The target is a DUF3617 domain-containing protein from Hyphomonadaceae.

Target sequence: MKFLIAGTTAALFLAGTAYGESLEINPGEWTYTTSGTMEMMGMNMPVPEESETECVTEEDAVFDSDDIADENCELSLTDSTSTSQTYSMMCDAEGTTMTGEVFISVEDGGNSVALTTSMQGETEMGAMQINVNVAGERIGQCQ

Starting nanobody sequence, numbered sequentially: QVQLQESGGGLVQPGGSLRLSCAASGTTSVVEIYGWYRQAPGKERELVASIFFNDTTVYAESVEGRFTISRDNVKNTLYLQMNSLKPEDTAMYYCRDIIDGSWGQGTQVTVSS

All structures and effects on binding described here are computational predictions, and none has been measured.

## Step 1: R96Q and I98P

In silico, the affinity of the R96Q/I98P variant falls far below that of the parent, meaning the best design so far. In the parent's CDR3, R96 forms a salt bridge with target E124 and a hydrogen bond to the backbone of target E94. I98 lies against target M125 and makes a backbone hydrogen bond to target T96.

The variant cannot be placed reliably on the target, so only the old contacts can guide an explanation. Glutamine lacks the charge for a salt bridge, and proline has no backbone NH and restricts the loop's shape. Either change could be responsible, and neither is kept.

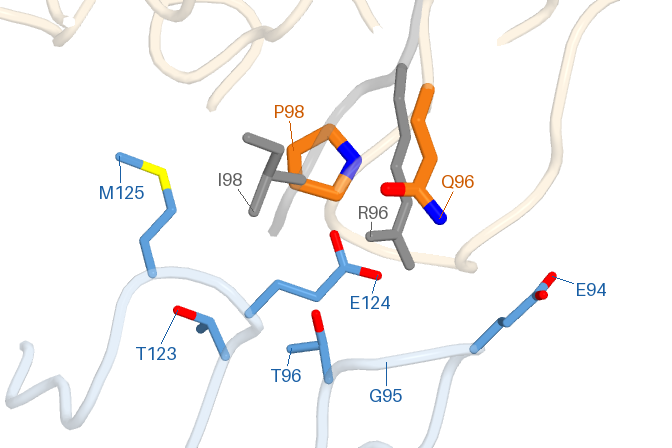
R96Q and I98P, laid onto the parent's pose near target E94, T96, E124 and M125, with old side chains in gray, new ones in orange and target residues in blue. Here and below, any dashes link polar atoms that lie close in one sampled model; the text goes by what most predictions agree on, which may be fewer bonds.

## Step 2: F52Y

Consider F52Y, in CDR2. Relative to the parent, predicted affinity is lowered. The F52 ring sits among target M40, M43, M45 and M125, whose flexible, nonpolar side chains can mold around an aromatic face. The tyrosine variant has no dependable modelled position. Its added hydroxyl probably finds little room and no good hydrogen-bond partner in this cluster. F52 stays.

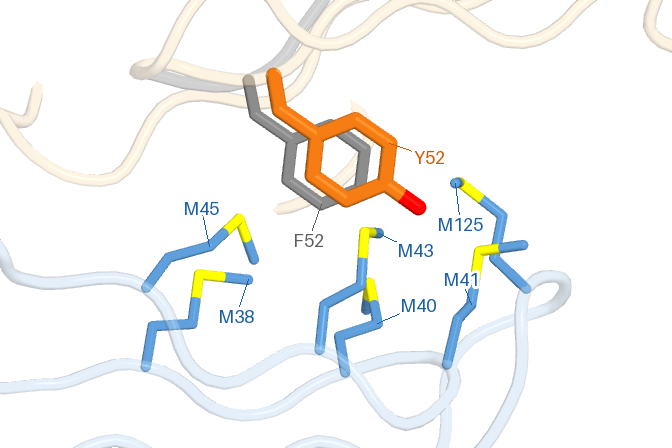
F52Y with target M38, M40, M41, M43, M45 and M125.

## Step 3: I33F

The predicted affinity class for I33F is compromised. I33, in CDR1, touches target M38, M40 and M125, on the same patch as binder F52. Phenylalanine is also hydrophobic, but it is larger and more rigid, and the variant's placement is uncertain. The likely difficulty is fitting another ring into this space. I33 is retained.

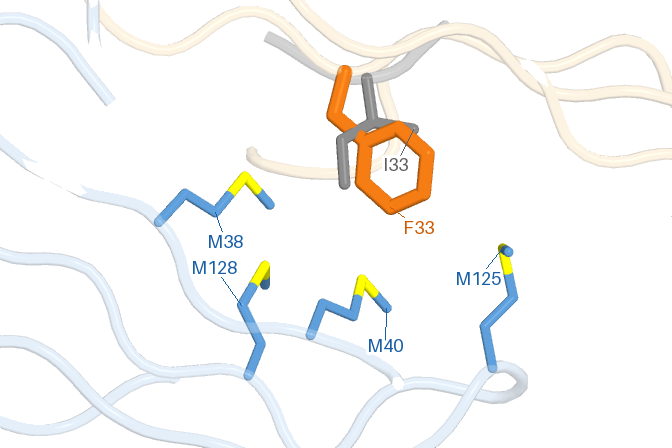
I33F with target M38, M40, M125 and M128.

## Step 4: I99P

The binder is changed by I99P. What follows for predicted binding is impairment. In the parent, this CDR3 isoleucine rests against target M128. No trustworthy complex emerges for the variant. Proline may reach M128 less well, or it may bend the backbone beside binder I98, which hydrogen-bonds to target T96. The change is discarded.

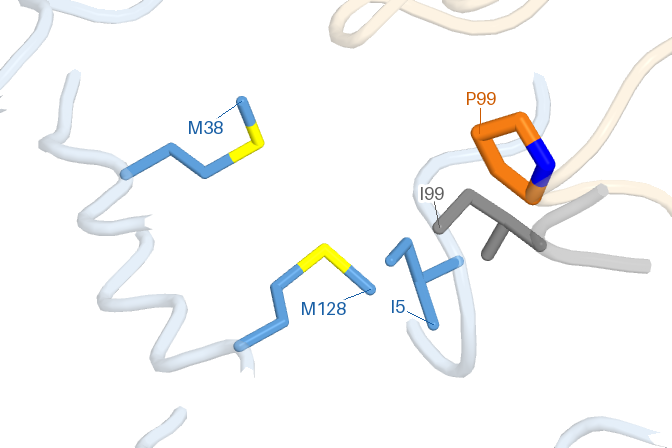
I99P with target I5, M38 and M128.

## Step 5: S50E

In silico, the S50E variant's affinity declines sharply relative to the parent. S50 is a small CDR2 residue in contact with target M125. The variant's position is unresolved, but glutamate would plausibly crowd that methionine and bury a charge against a nonpolar surface. The serine remains.

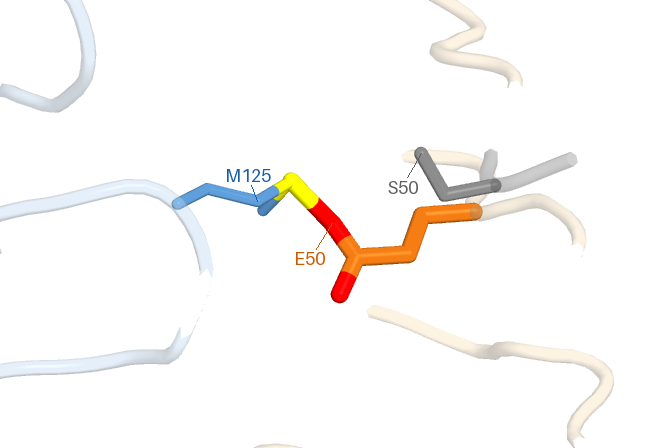
S50E beside target M125.

## Step 6: D100E

Consider D100E, in CDR3. Predicted affinity is neither appreciably raised nor lowered. D100 only grazes target A93, whereas the longer glutamate reaches target K2 and forms a salt bridge. Binder T27 also gains contact with K2, and binder V30 with target E50, but the backbone hydrogen bond from binder I98 to target T96 disappears. The gains and the loss may cancel, so a new salt bridge need not mean a better interface. The parent is unchanged.

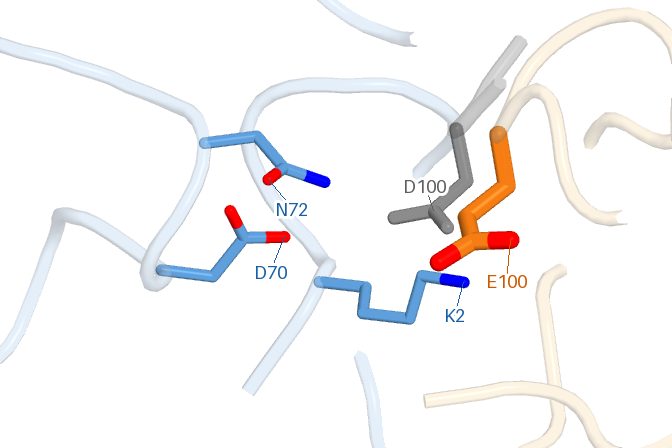
D100E with target K2, D70 and N72.

## Step 7: I99L

The predicted affinity class for I99L is improved. Leucine meets target M128 just as isoleucine does, and elsewhere binder S50 loses contact with target M125. These contacts do not explain the gain. One possibility is that moving the side-chain branch away from the backbone gives a more comfortable fit. This variant becomes the parent.

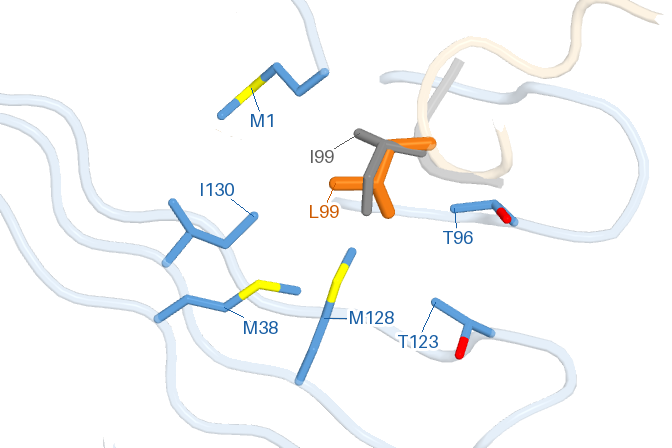
I99L with target M38, T96, T123, M128 and I130.

## Step 8: S29A and L99H

The binder is changed by S29A and L99H. What follows for predicted binding is severe impairment. In the parent, S29 in CDR1 touches target K2, and L99 touches target M128. The variant yields no reliable arrangement. A polar imidazole may be a poor substitute for leucine beside methionine, although the loss of the serine hydroxyl could also contribute. Both changes are dropped.

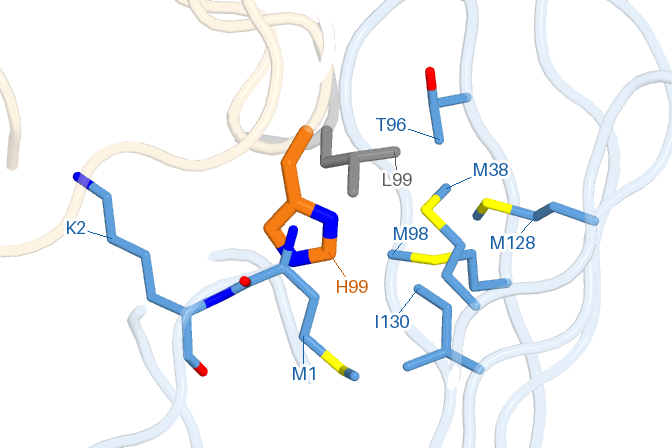
L99H, laid onto the parent's pose, with target M38, T96, M98, M128 and I130.

## Step 9: T27I and F52I

In silico, the T27I/F52I variant's affinity declines relative to the parent. In CDR1, T27 makes a backbone hydrogen bond to target K2, which I27 exchanges for nonpolar contact with target K2 and L4. In the parent, F52 spans target M40, M41, M43 and M45, while I52 retains only M40 and M45. Binder F53 and N54 both lose M45.

The smaller side chain seems to fill the methionine cluster less well and loosen its CDR2 neighbors, but its effect cannot be separated from that of T27I. The parent stands.

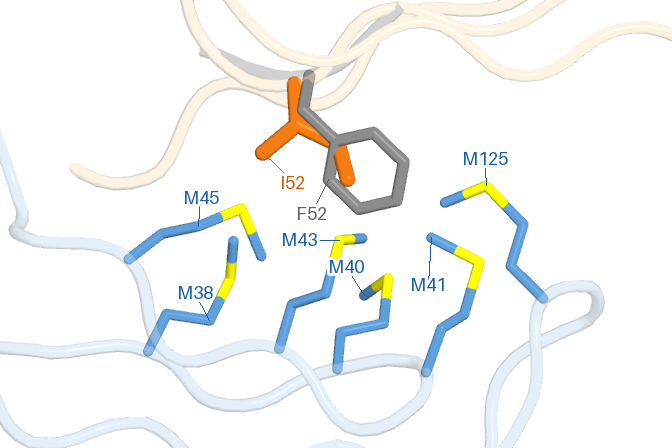
F52I with target M38, M40, M41, M43, M45 and M125.

## Step 10: I33L

Consider I33L. Relative to the parent, predicted affinity is raised. Leucine keeps target M40 and M125 but gives up M38, which binder F52 now contacts. Binder S50 regains M125 as binder I98 loses it. The benefit may come from this sharing out of methionines among neighboring side chains, since residue 33 itself touches less of the target. L33 is carried forward with L99.

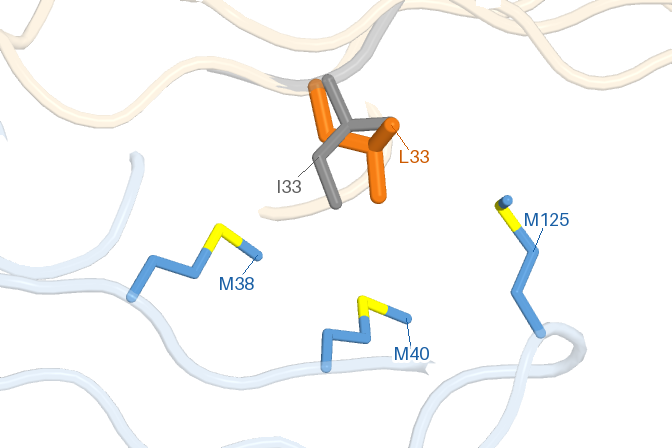
I33L with target M38, M40 and M125.

## Step 11: F53H and D100R

The predicted affinity class for F53H with D100R is improved. In CDR2, F53 lies against target M38, M45, P46, V47 and P48. Histidine keeps the nonpolar contacts with M38 and V47 and adds a hydrogen bond to the backbone of M45. In the parent, D100 sits close to the like charge of target D70, and arginine replaces that repulsion with a salt bridge.

Elsewhere, binder Q1 gains target E71, binder T56 gains M45, and binder F52 loses M43. Both changes make chemical sense, but neither is tested alone, so the credit belongs to the pair. Both enter the new parent.

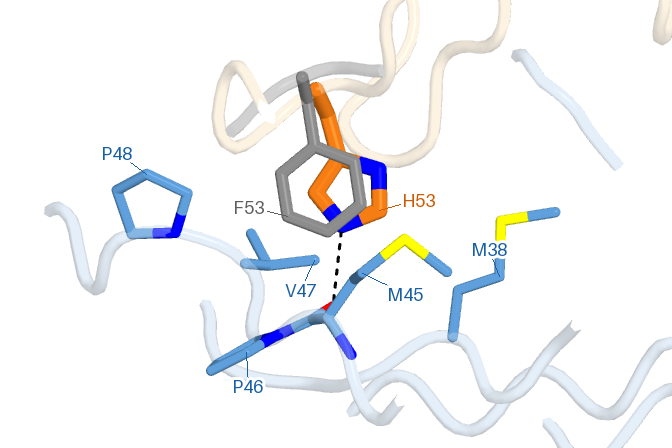
F53H with target M38, M45, P46, V47 and P48.

## Step 12: H53P

The binder is changed by H53P. What follows for predicted binding is impairment. Proline keeps only target M38, losing V47 and the hydrogen bond to the M45 backbone. Binder V31, L33 and F52 pick up target V47, M38 and M41, respectively. However, F52 loses M38, binder T56 loses M45, and the salt bridge between binder R96 and target E124 breaks. Because R96 is in another loop, the change appears to shift the wider interface. H53 is kept.

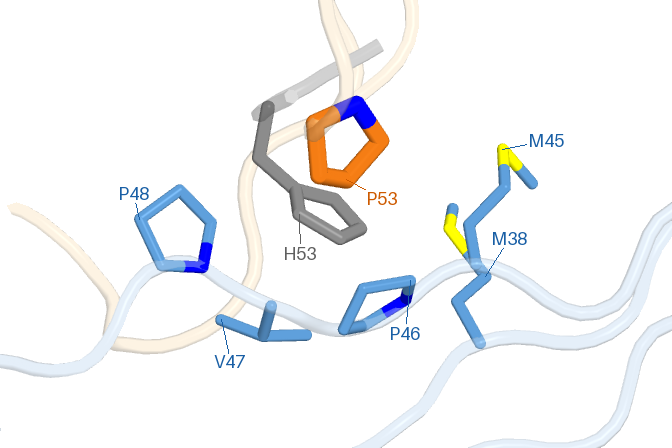
H53P with target M38, M45, P46, V47 and P48.

## Step 13: L33I

In silico, the L33I variant's affinity is on par with the parent's. Both side chains touch target M40, with leucine also reaching M125 and isoleucine reaching M38. This reverses step 10 without a clear penalty, which suggests that leucine's advantage depends on the surrounding residues, now including H53 and R100. L33 stays in the parent.

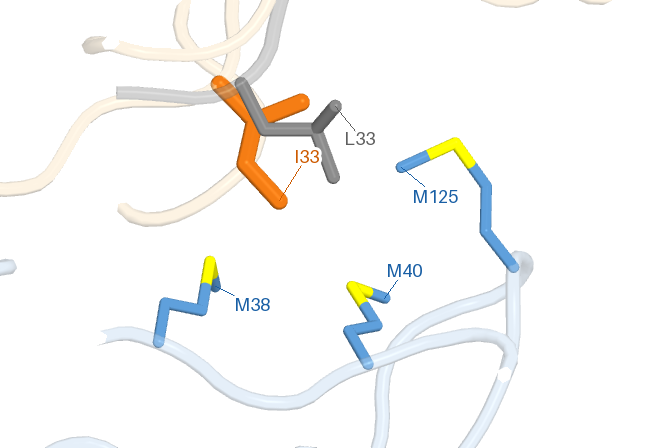
L33I with target M38, M40 and M125.

## Step 14: V31Y

Consider V31Y, in CDR1. Relative to the parent, predicted affinity is greatly lowered. V31 nestles against target M38 and I130, both in strands. The variant has no credible modelled position, and tyrosine is probably too bulky for a site that accommodates valine. The change is rejected.

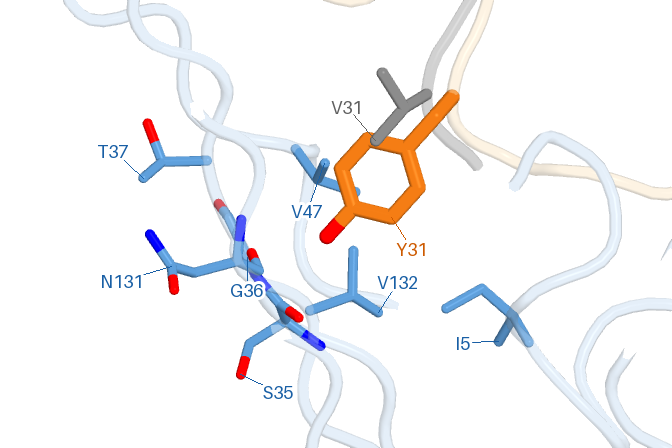
V31Y, laid onto the parent's pose, with target S35, G36, T37, V47, N131 and V132.

## Step 15: V30P

The predicted affinity class for V30P is severely compromised. V30, in CDR1, contacts target T34 and V47. The variant's placement is again uncertain. Proline is close to valine in size, so the likelier cause is its backbone constraint, which could displace binder V31 and L33 as well. V30 is retained.

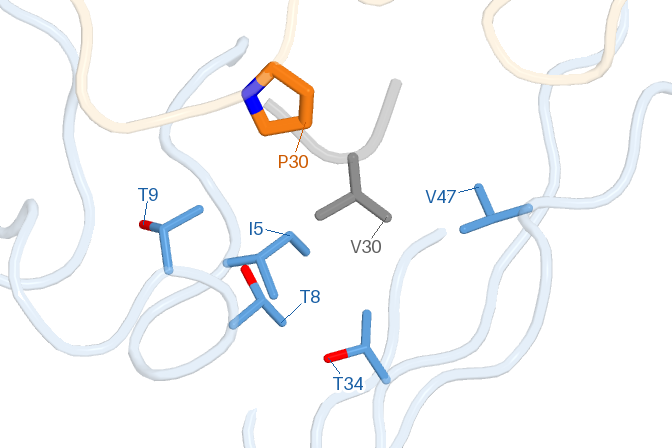
V30P, laid onto the parent's pose, with target I5, T8, T9, T34 and V47.

## The resulting design

The best design is the variant from step 11, carrying I33L, F53H, I99L and D100R. It is predicted to bind far better than the starting nanobody, and its interface is modelled with confidence.

Final sequence: QVQLQESGGGLVQPGGSLRLSCAASGTTSVVELYGWYRQAPGKERELVASIFHNDTTVYAESVEGRFTISRDNVKNTLYLQMNSLKPEDTAMYYCRDILRGSWGQGTQVTVSS

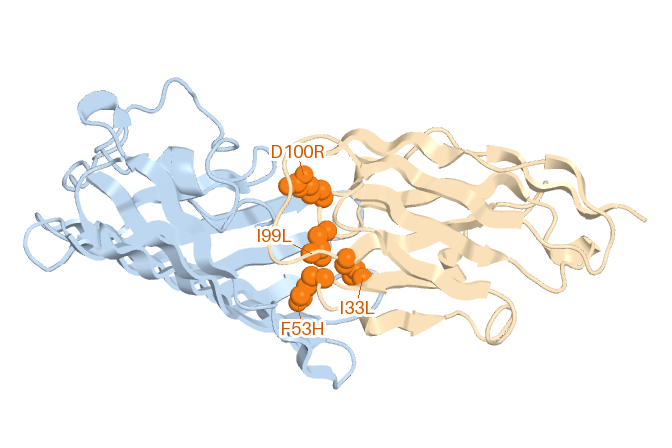
The whole final complex, with the target in pale blue, the binder in pale orange and the side chains that differ from the start as orange spheres.

## What the target wants

The predictions favor closely fitted nonpolar side chains against the target's methionine-rich surface. Binder F52 is central, meeting target M38, M40, M45 and M125, with leucine or isoleucine beside it at position 33. Valines suit binder positions 30 and 31, small S50 suits target M125, and leucine is preferred at position 99 against target M128.

Around this core, the favored design makes polar contacts. Binder R96 and R100 pair with target E124 and D70, while binder Y37 and W103 hydrogen-bond to target E124 and E94. Binder H53 bonds to the M45 backbone, and the backbone of binder I98 bonds to target T96. The support for H53 and R100 comes from their joint introduction.

The predictions argue against aromatic bulk at binder positions 31 and 33, a hydroxyl on the ring at 52, and glutamate at 50. They also disfavor proline in the contacting loops, at 30, 53 and 99 individually and at 98 when combined with R96Q.